User: A methionine sits on an exposed loop, right beside the lysine that normally carries biotin. That loop is part of my target site on the biotin carboxyl carrier protein of acetyl-CoA carboxylase from Lactobacillaceae.

The target sequence is: MELKDLDRLVEKYARQGYQQIRVKAGDLEIEVTKPALASETVTPVAATPASTVAETEDEVVTLPSPMVGVVHLAPDLKVGQSLTAGQELGQIESMKLFNPLVSPTDGTLTAVLVADDATVEYEQPLFTMRKDR

The starting minibinder, 93 residues long, is: GMSMEEWMDEFLRLLEELLEELEENPEDAEELADYLDLEELKRFIRWFKRFRRDMREIKDPEERRRRREFMRNMKKNYGERFKDLLEFVKERR

Advisor: That methionine is the target's M95, and the site also includes its P66, M67, N99, Y122 and N-terminal helix. All structures and outcomes here are computational estimates, with nothing measured.

User: Binder E40, in helix 3, rests against target M95 and hydrogen-bonds to its backbone. What does E40->Q do?

Advisor: It underperforms the starting design in silico. Q40 only grazes M95, the binder shifts, and its Y35 leaves target L6. The similarly sized amide apparently cannot hold the loop as glutamate does.

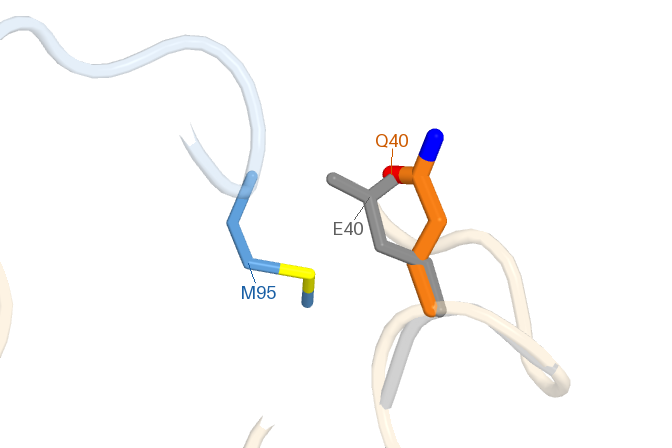
E40->Q near target M95, with the old binder overlaid on the new pose, the old side chain gray, the new one orange and target residues blue. Here and below, any dashes link polar atoms that lie close in one sampled model; some don't hold up in repeat predictions, and the text doesn't count them.

User: Binder F88, in helix 4, lies against target M1 and L6. How about F88->W?

Advisor: The ranking hardly moves, so the starting design stays. In a shifted pose, W88 touches target M1 and L3, probably trading one hydrophobic contact for an equivalent one.

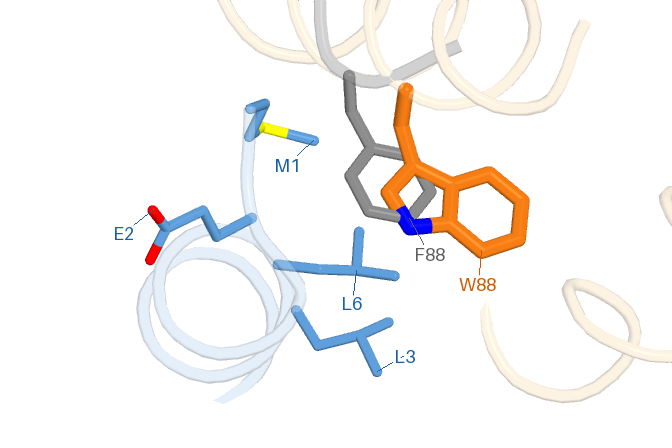
F88->W with target M1, E2, L3 and L6.

User: And E31->P + R67->Y? Binder E31 brushes target L3, while binder R67 hydrogen-bonds to target Y122 and forms a salt bridge with E123.

Advisor: This design ranks worse. P31 has no stable contact, and Y67 scarcely reaches Y122 or E123. The pose moves: binder N77 gains a bond to target N99, but binder Y35 and L36 lose their packing. Either the missing salt bridge or a proline straining helix 2 could be responsible.

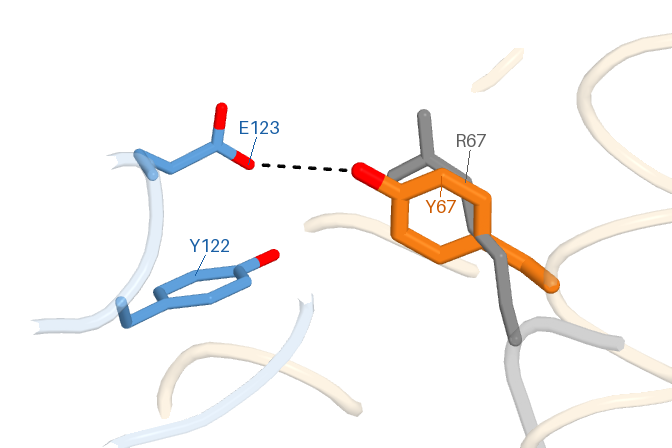
R67->Y with target Y122 and E123.

User: Binder M74, in helix 4, packs against target M67. What happens with M74->V?

Advisor: It outperforms the start by a wide margin in silico and becomes the best design so far. V74 itself makes no lasting target contact. The binder resettles, giving up Y35's contact with target L6, while its N73 and N77 hydrogen-bond to target N99 and N77 also bonds to the backbone of F98. The shorter side chain probably lets helix 4 sit better against that strand.

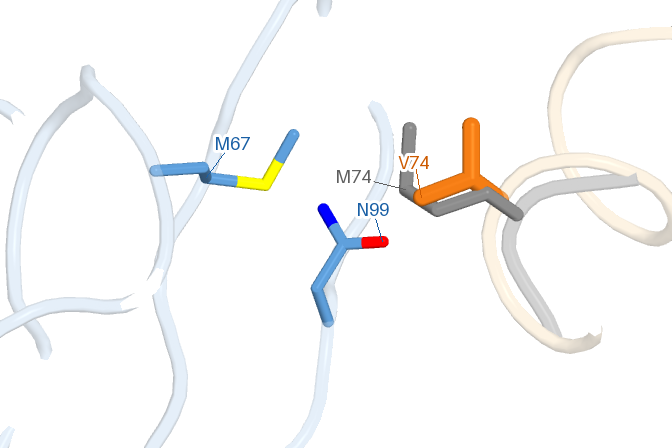
M74->V with target M67 and N99.

User: Building on V74, what about F44->H? The binder's phenylalanine, in helix 3, leans on target M95.

Advisor: That ranks far worse. H44 still touches M95, reaches target V68 and hydrogen-bonds to S94. However, binder D34, L36 and N73 lose their contacts with target K96, M95 and N99, respectively. A polar ring seems a poor partner for the greasy methionine, even with an added hydrogen bond.

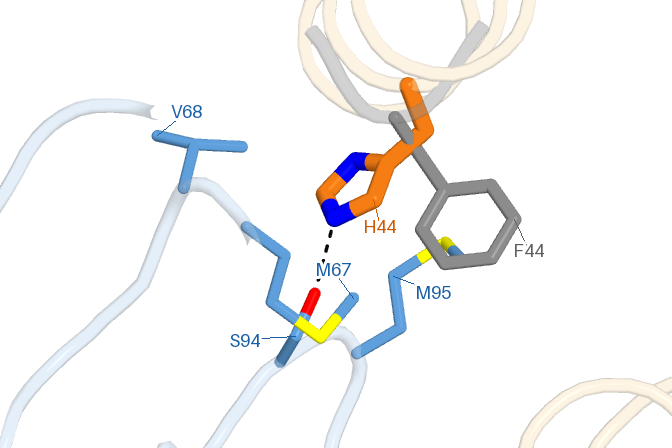
F44->H with target M67, V68, S94 and M95.

User: Neither binder F11, in helix 1, nor F88 has a steady target contact in the best design so far. How does F11->M + F88->Y fare?

Advisor: The pair underperforms in silico. Neither new residue engages the target, so contacts do not explain the drop. An effect on the binder's own fold is possible.

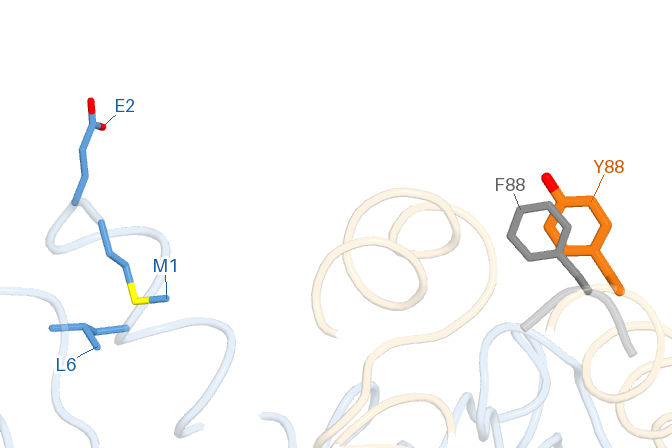
F88->Y with target M1, E2 and L6.

User: Binder L41, in helix 3, also packs against target M95. What comes of L41->D?

Advisor: A worse ranking. D41 is barely in contact with M95. Aspartate is short and charged, so it likely strips away some of the methionine's nonpolar cover.

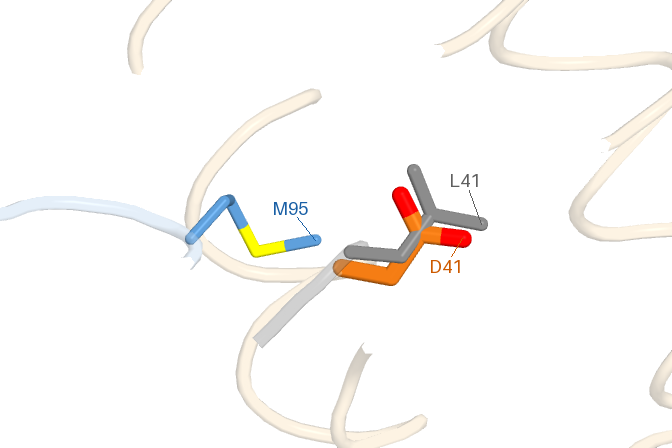
L41->D with target M95.

User: In helix 4, binder N73 hydrogen-bonds to target N99, and binder E80 has no regular partner on the target. What about N73->F + E80->D?

Advisor: In silico, this underperforms heavily. F73 lies against target N99 and P100 without the hydrogen bond, D80 stays out of contact, and binder W47 loses target V68. Replacing a polar partner with a bulky ring is a plausible cause, though aspartate could also weaken the helix.

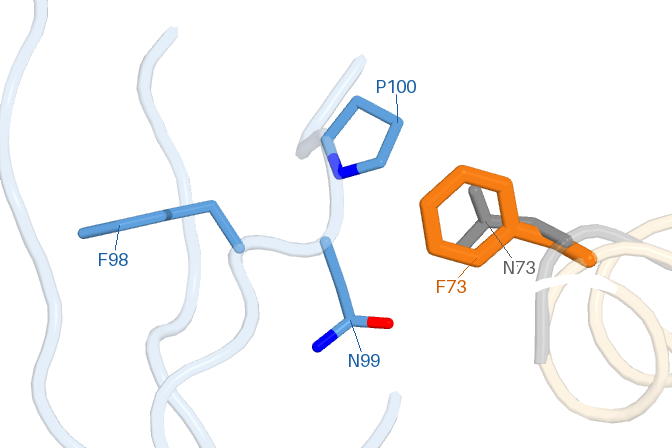
N73->F with target F98, N99 and P100.

User: Binder E31, in helix 2, now has no steady hold on the target. Does E31->M matter?

Advisor: The design ranks about level and is not kept. M31 finds no partner either. The backbone hydrogen bond from binder D34 to target K96 disappears, which suggests that bond contributes little.

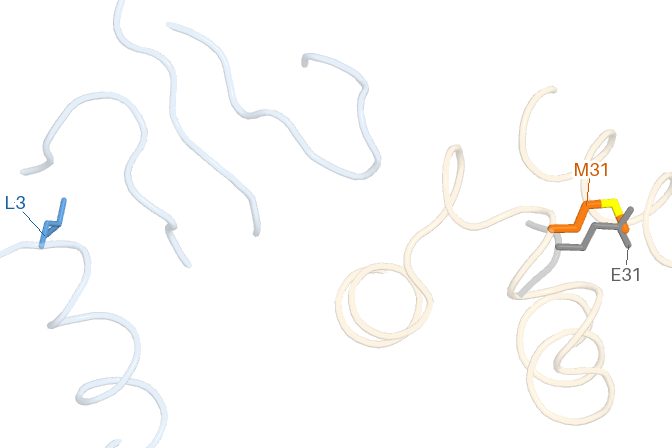
E31->M with target L3.

User: What about F51->L + Y78->D? Binder F51 packs against target Y122. Binder Y78 touches target S94, M95 and L97, and hydrogen-bonds to N99 and the S94 backbone.

Advisor: It ranks much worse. The complex cannot be modelled with confidence, so there are no new contacts to describe. Losing tyrosine's broad surface and hydroxyl looks costly, but the smaller residue at 51 may share the blame.

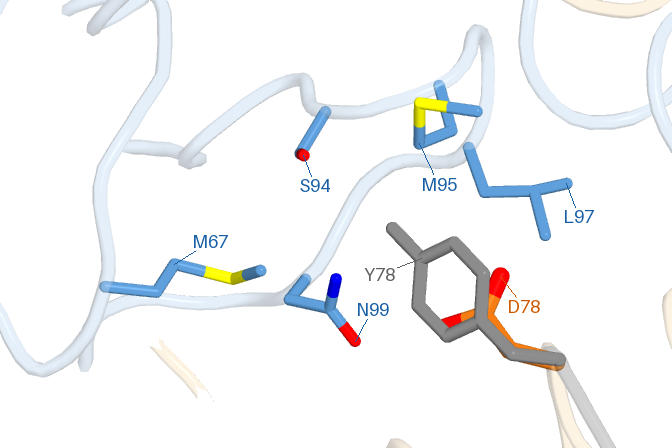
Y78->D with target M67, S94, M95, L97 and N99.

User: Take F70->V + Y78->W. Binder F70 covers target P66, M67 and N99, and Y78 has the contacts just described.

Advisor: This design falls far down the ranking. V70 touches only P66, and W78 rests on target M67 and L97 without tyrosine's hydrogen bonds. Binder L36 also loses target M95, and binder N77 its bond to N99. Both substitutions plausibly spoil the fit, and their effects cannot be separated.

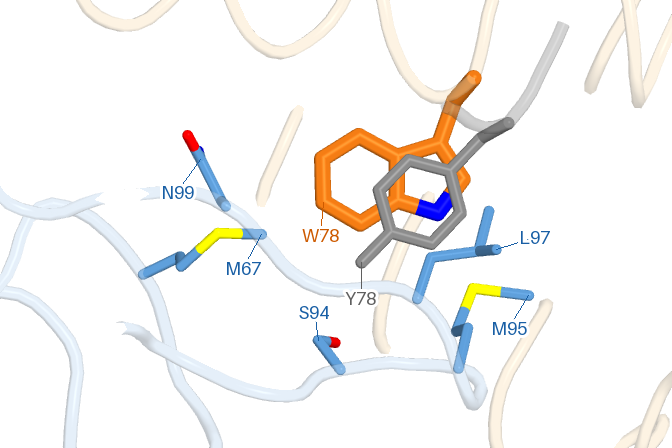
Y78->W with target M67, S94, M95, L97 and N99.

User: Binder R66, in helix 4, lies along target P104. How does R66->E do?

Advisor: It underperforms in silico. E66 hardly reaches P104. Arginine's long aliphatic stem can pack on a proline ring, and the shorter, acidic glutamate probably does that less well.

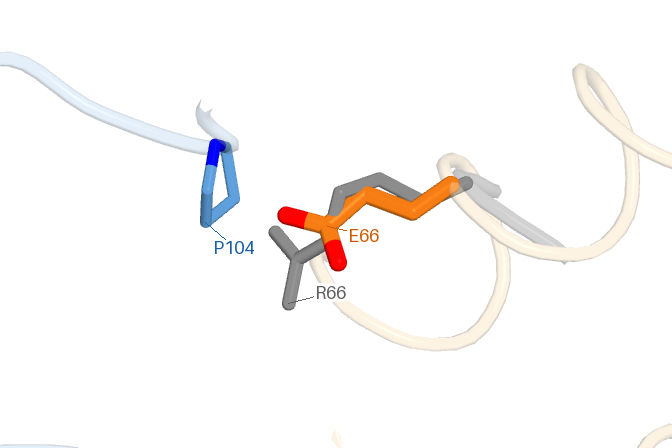
R66->E with target P104.

User: And D34->K + F51->Q? Binder D34 bonds through its backbone to target K96, and F51 sits against target Y122.

Advisor: Together they rank far worse. K34 only skims K96, while Q51 touches Y122 and hydrogen-bonds to it. Binder Y35 regains target L6, but binder D54 stops packing on Y122, N73 loses its bond to target N99, and N77 its bond to F98. The missing aromatic ring may matter, as may placing one lysine near another.

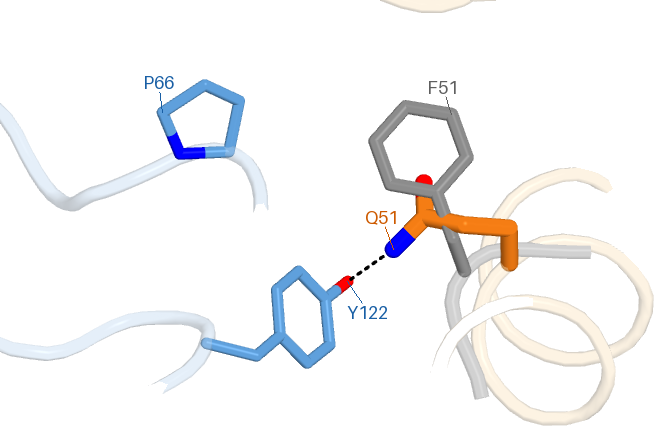
F51->Q with target P66 and Y122.

User: What does F88->Y do alone, given that binder F88 has no stable target contact?

Advisor: It leaves the ranking essentially unchanged and is not carried forward. Y88 makes no stable contact either. The earlier drop with F11->M + F88->Y therefore probably comes from F11->M, or from the combination.

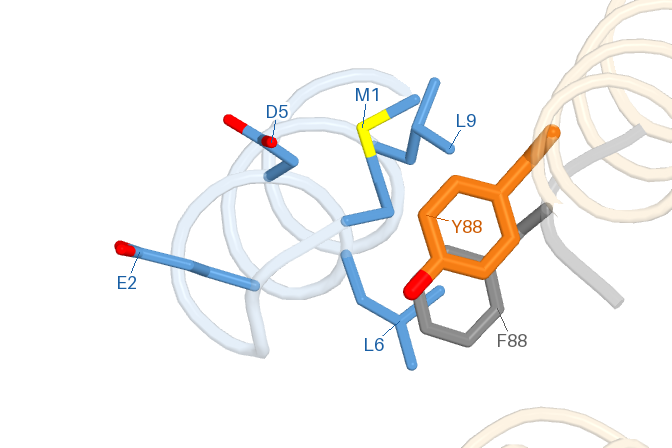
F88->Y with target M1, E2, D5, L6 and L9.

User: Binder L41 packs against target M95, and binder F51 against target Y122. How does L41->F + F51->Y fare?

Advisor: This outperforms the best design so far in silico and takes its place, joining V74. F41 and Y51 keep the same partners, so the contacts alone do not explain the gain. Phenylalanine may cover the methionine more fully, and tyrosine keeps a ring against Y122, but neither can be credited individually.

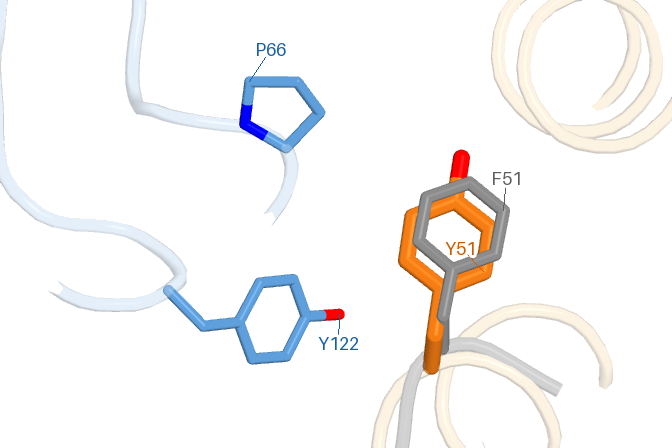
F51->Y with target P66 and Y122.

User: On that background, what about L36->F? The leucine sits in a binder loop and touches target M95.

Advisor: It ranks about the same, so leucine stays. F36 also packs against M95, and binder R81 picks up target L97. Either hydrophobic side chain seems adequate here.

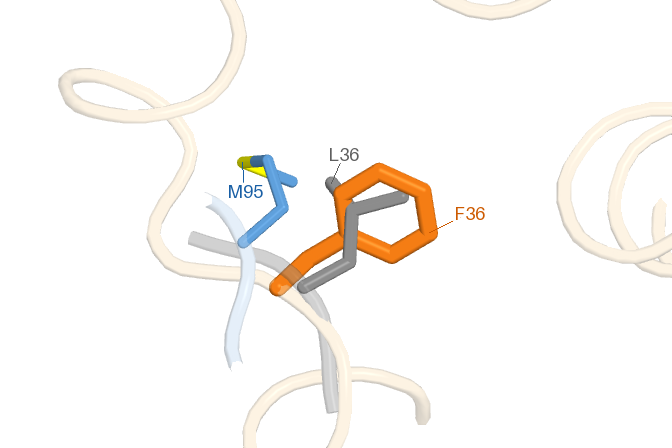
L36->F with target M95.

User: Binder Y51 rests against target Y122. What does Y51->W give?

Advisor: A design that ranks worse. W51 keeps Y122 and also reaches target P66, so the added contact brings no benefit. The double ring may be too bulky for this spot.

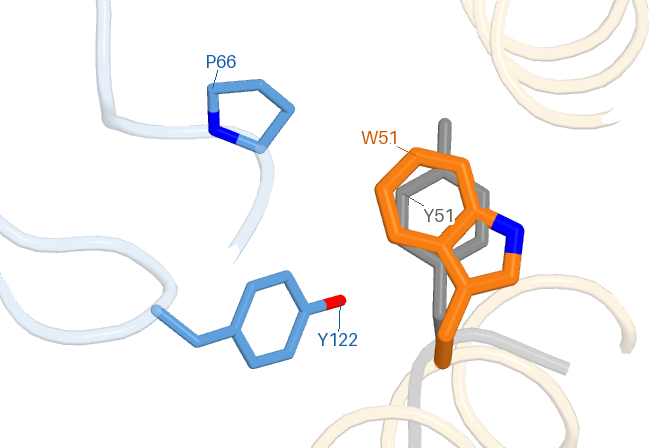
Y51->W with target P66 and Y122.

User: Returning to binder R66 and its contact with target P104, how about R66->I?

Advisor: It ties in silico, and arginine is retained. I66 still packs against P104. Taken with the glutamate result, this suggests that nonpolar contact counts here and positive charge is optional.

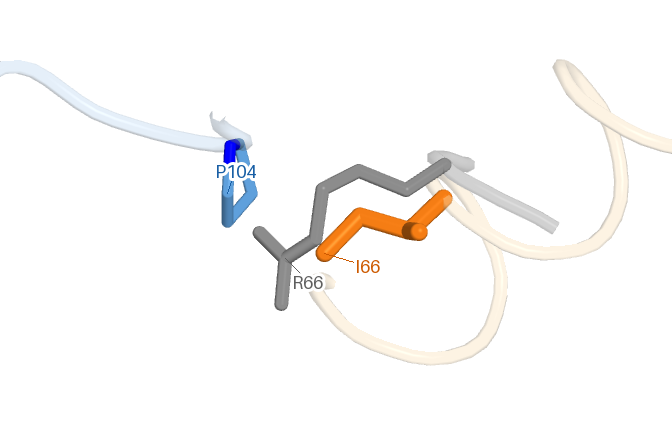
R66->I with target P104.

User: Binder S3, in the N-terminal loop, has no steady contact with the target. What about S3->G?

Advisor: There is no real change in rank, and it is not kept. G3 also stays clear of the target, which likely explains the indifference.

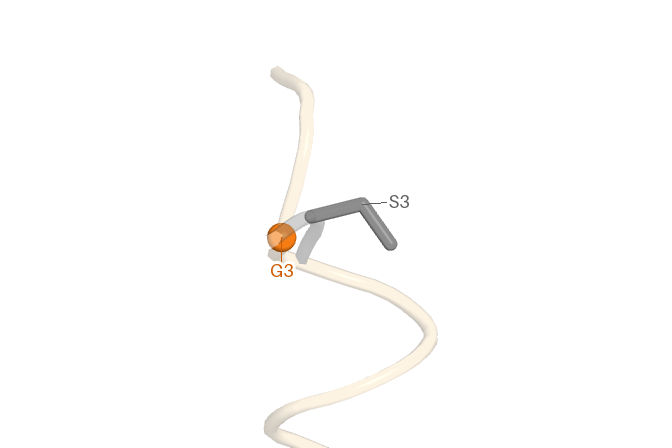
S3->G with the old binder overlaid on the new pose and no target residue near enough to draw.

User: Which design is best overall, and what does this target want from a binder?

Advisor: The best carries L41->F + F51->Y + M74->V. It ranks far better than the start and has a confidently predicted interface.

Its sequence is: GMSMEEWMDEFLRLLEELLEELEENPEDAEELADYLDLEEFKRFIRWFKRYRRDMREIKDPEERRRRREFMRNVKKNYGERFKDLLEFVKERR

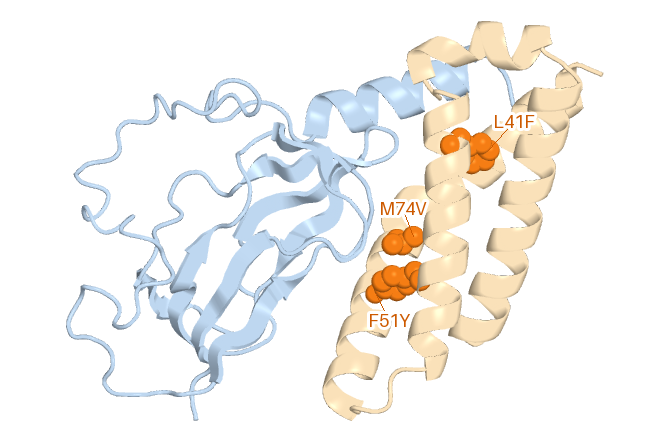
The final complex, with the target pale blue, the binder pale orange and side chains that differ from the start as orange spheres.

Advisor: The predictions favor a hydrophobic cradle for target M95, made from binder L36, F41, F44, Y78 and F82, with E40 and R81 hydrogen-bonding to the methionine's backbone. They disfavor aspartate at 41, histidine at 44 and glutamine at 40.

Along the target's F98 and N99, they favor polar partners at binder N73, N77 and Y78, together with a small residue, valine, at 74. Binder F70 and W47 cover target P66 and M67. Around target Y122, the best design has W47, R50, Y51 and D54, with R67 also pairing with target E123. Binder position 66 needs a side chain able to pack on target P104, whereas positions 3 and 88 tolerate the substitutions tried.

The predictions argue against tryptophan at 51 and glutamate at 66. Replacing binder R67, F70, N73 or Y78 also looks risky, although that evidence comes only from paired substitutions.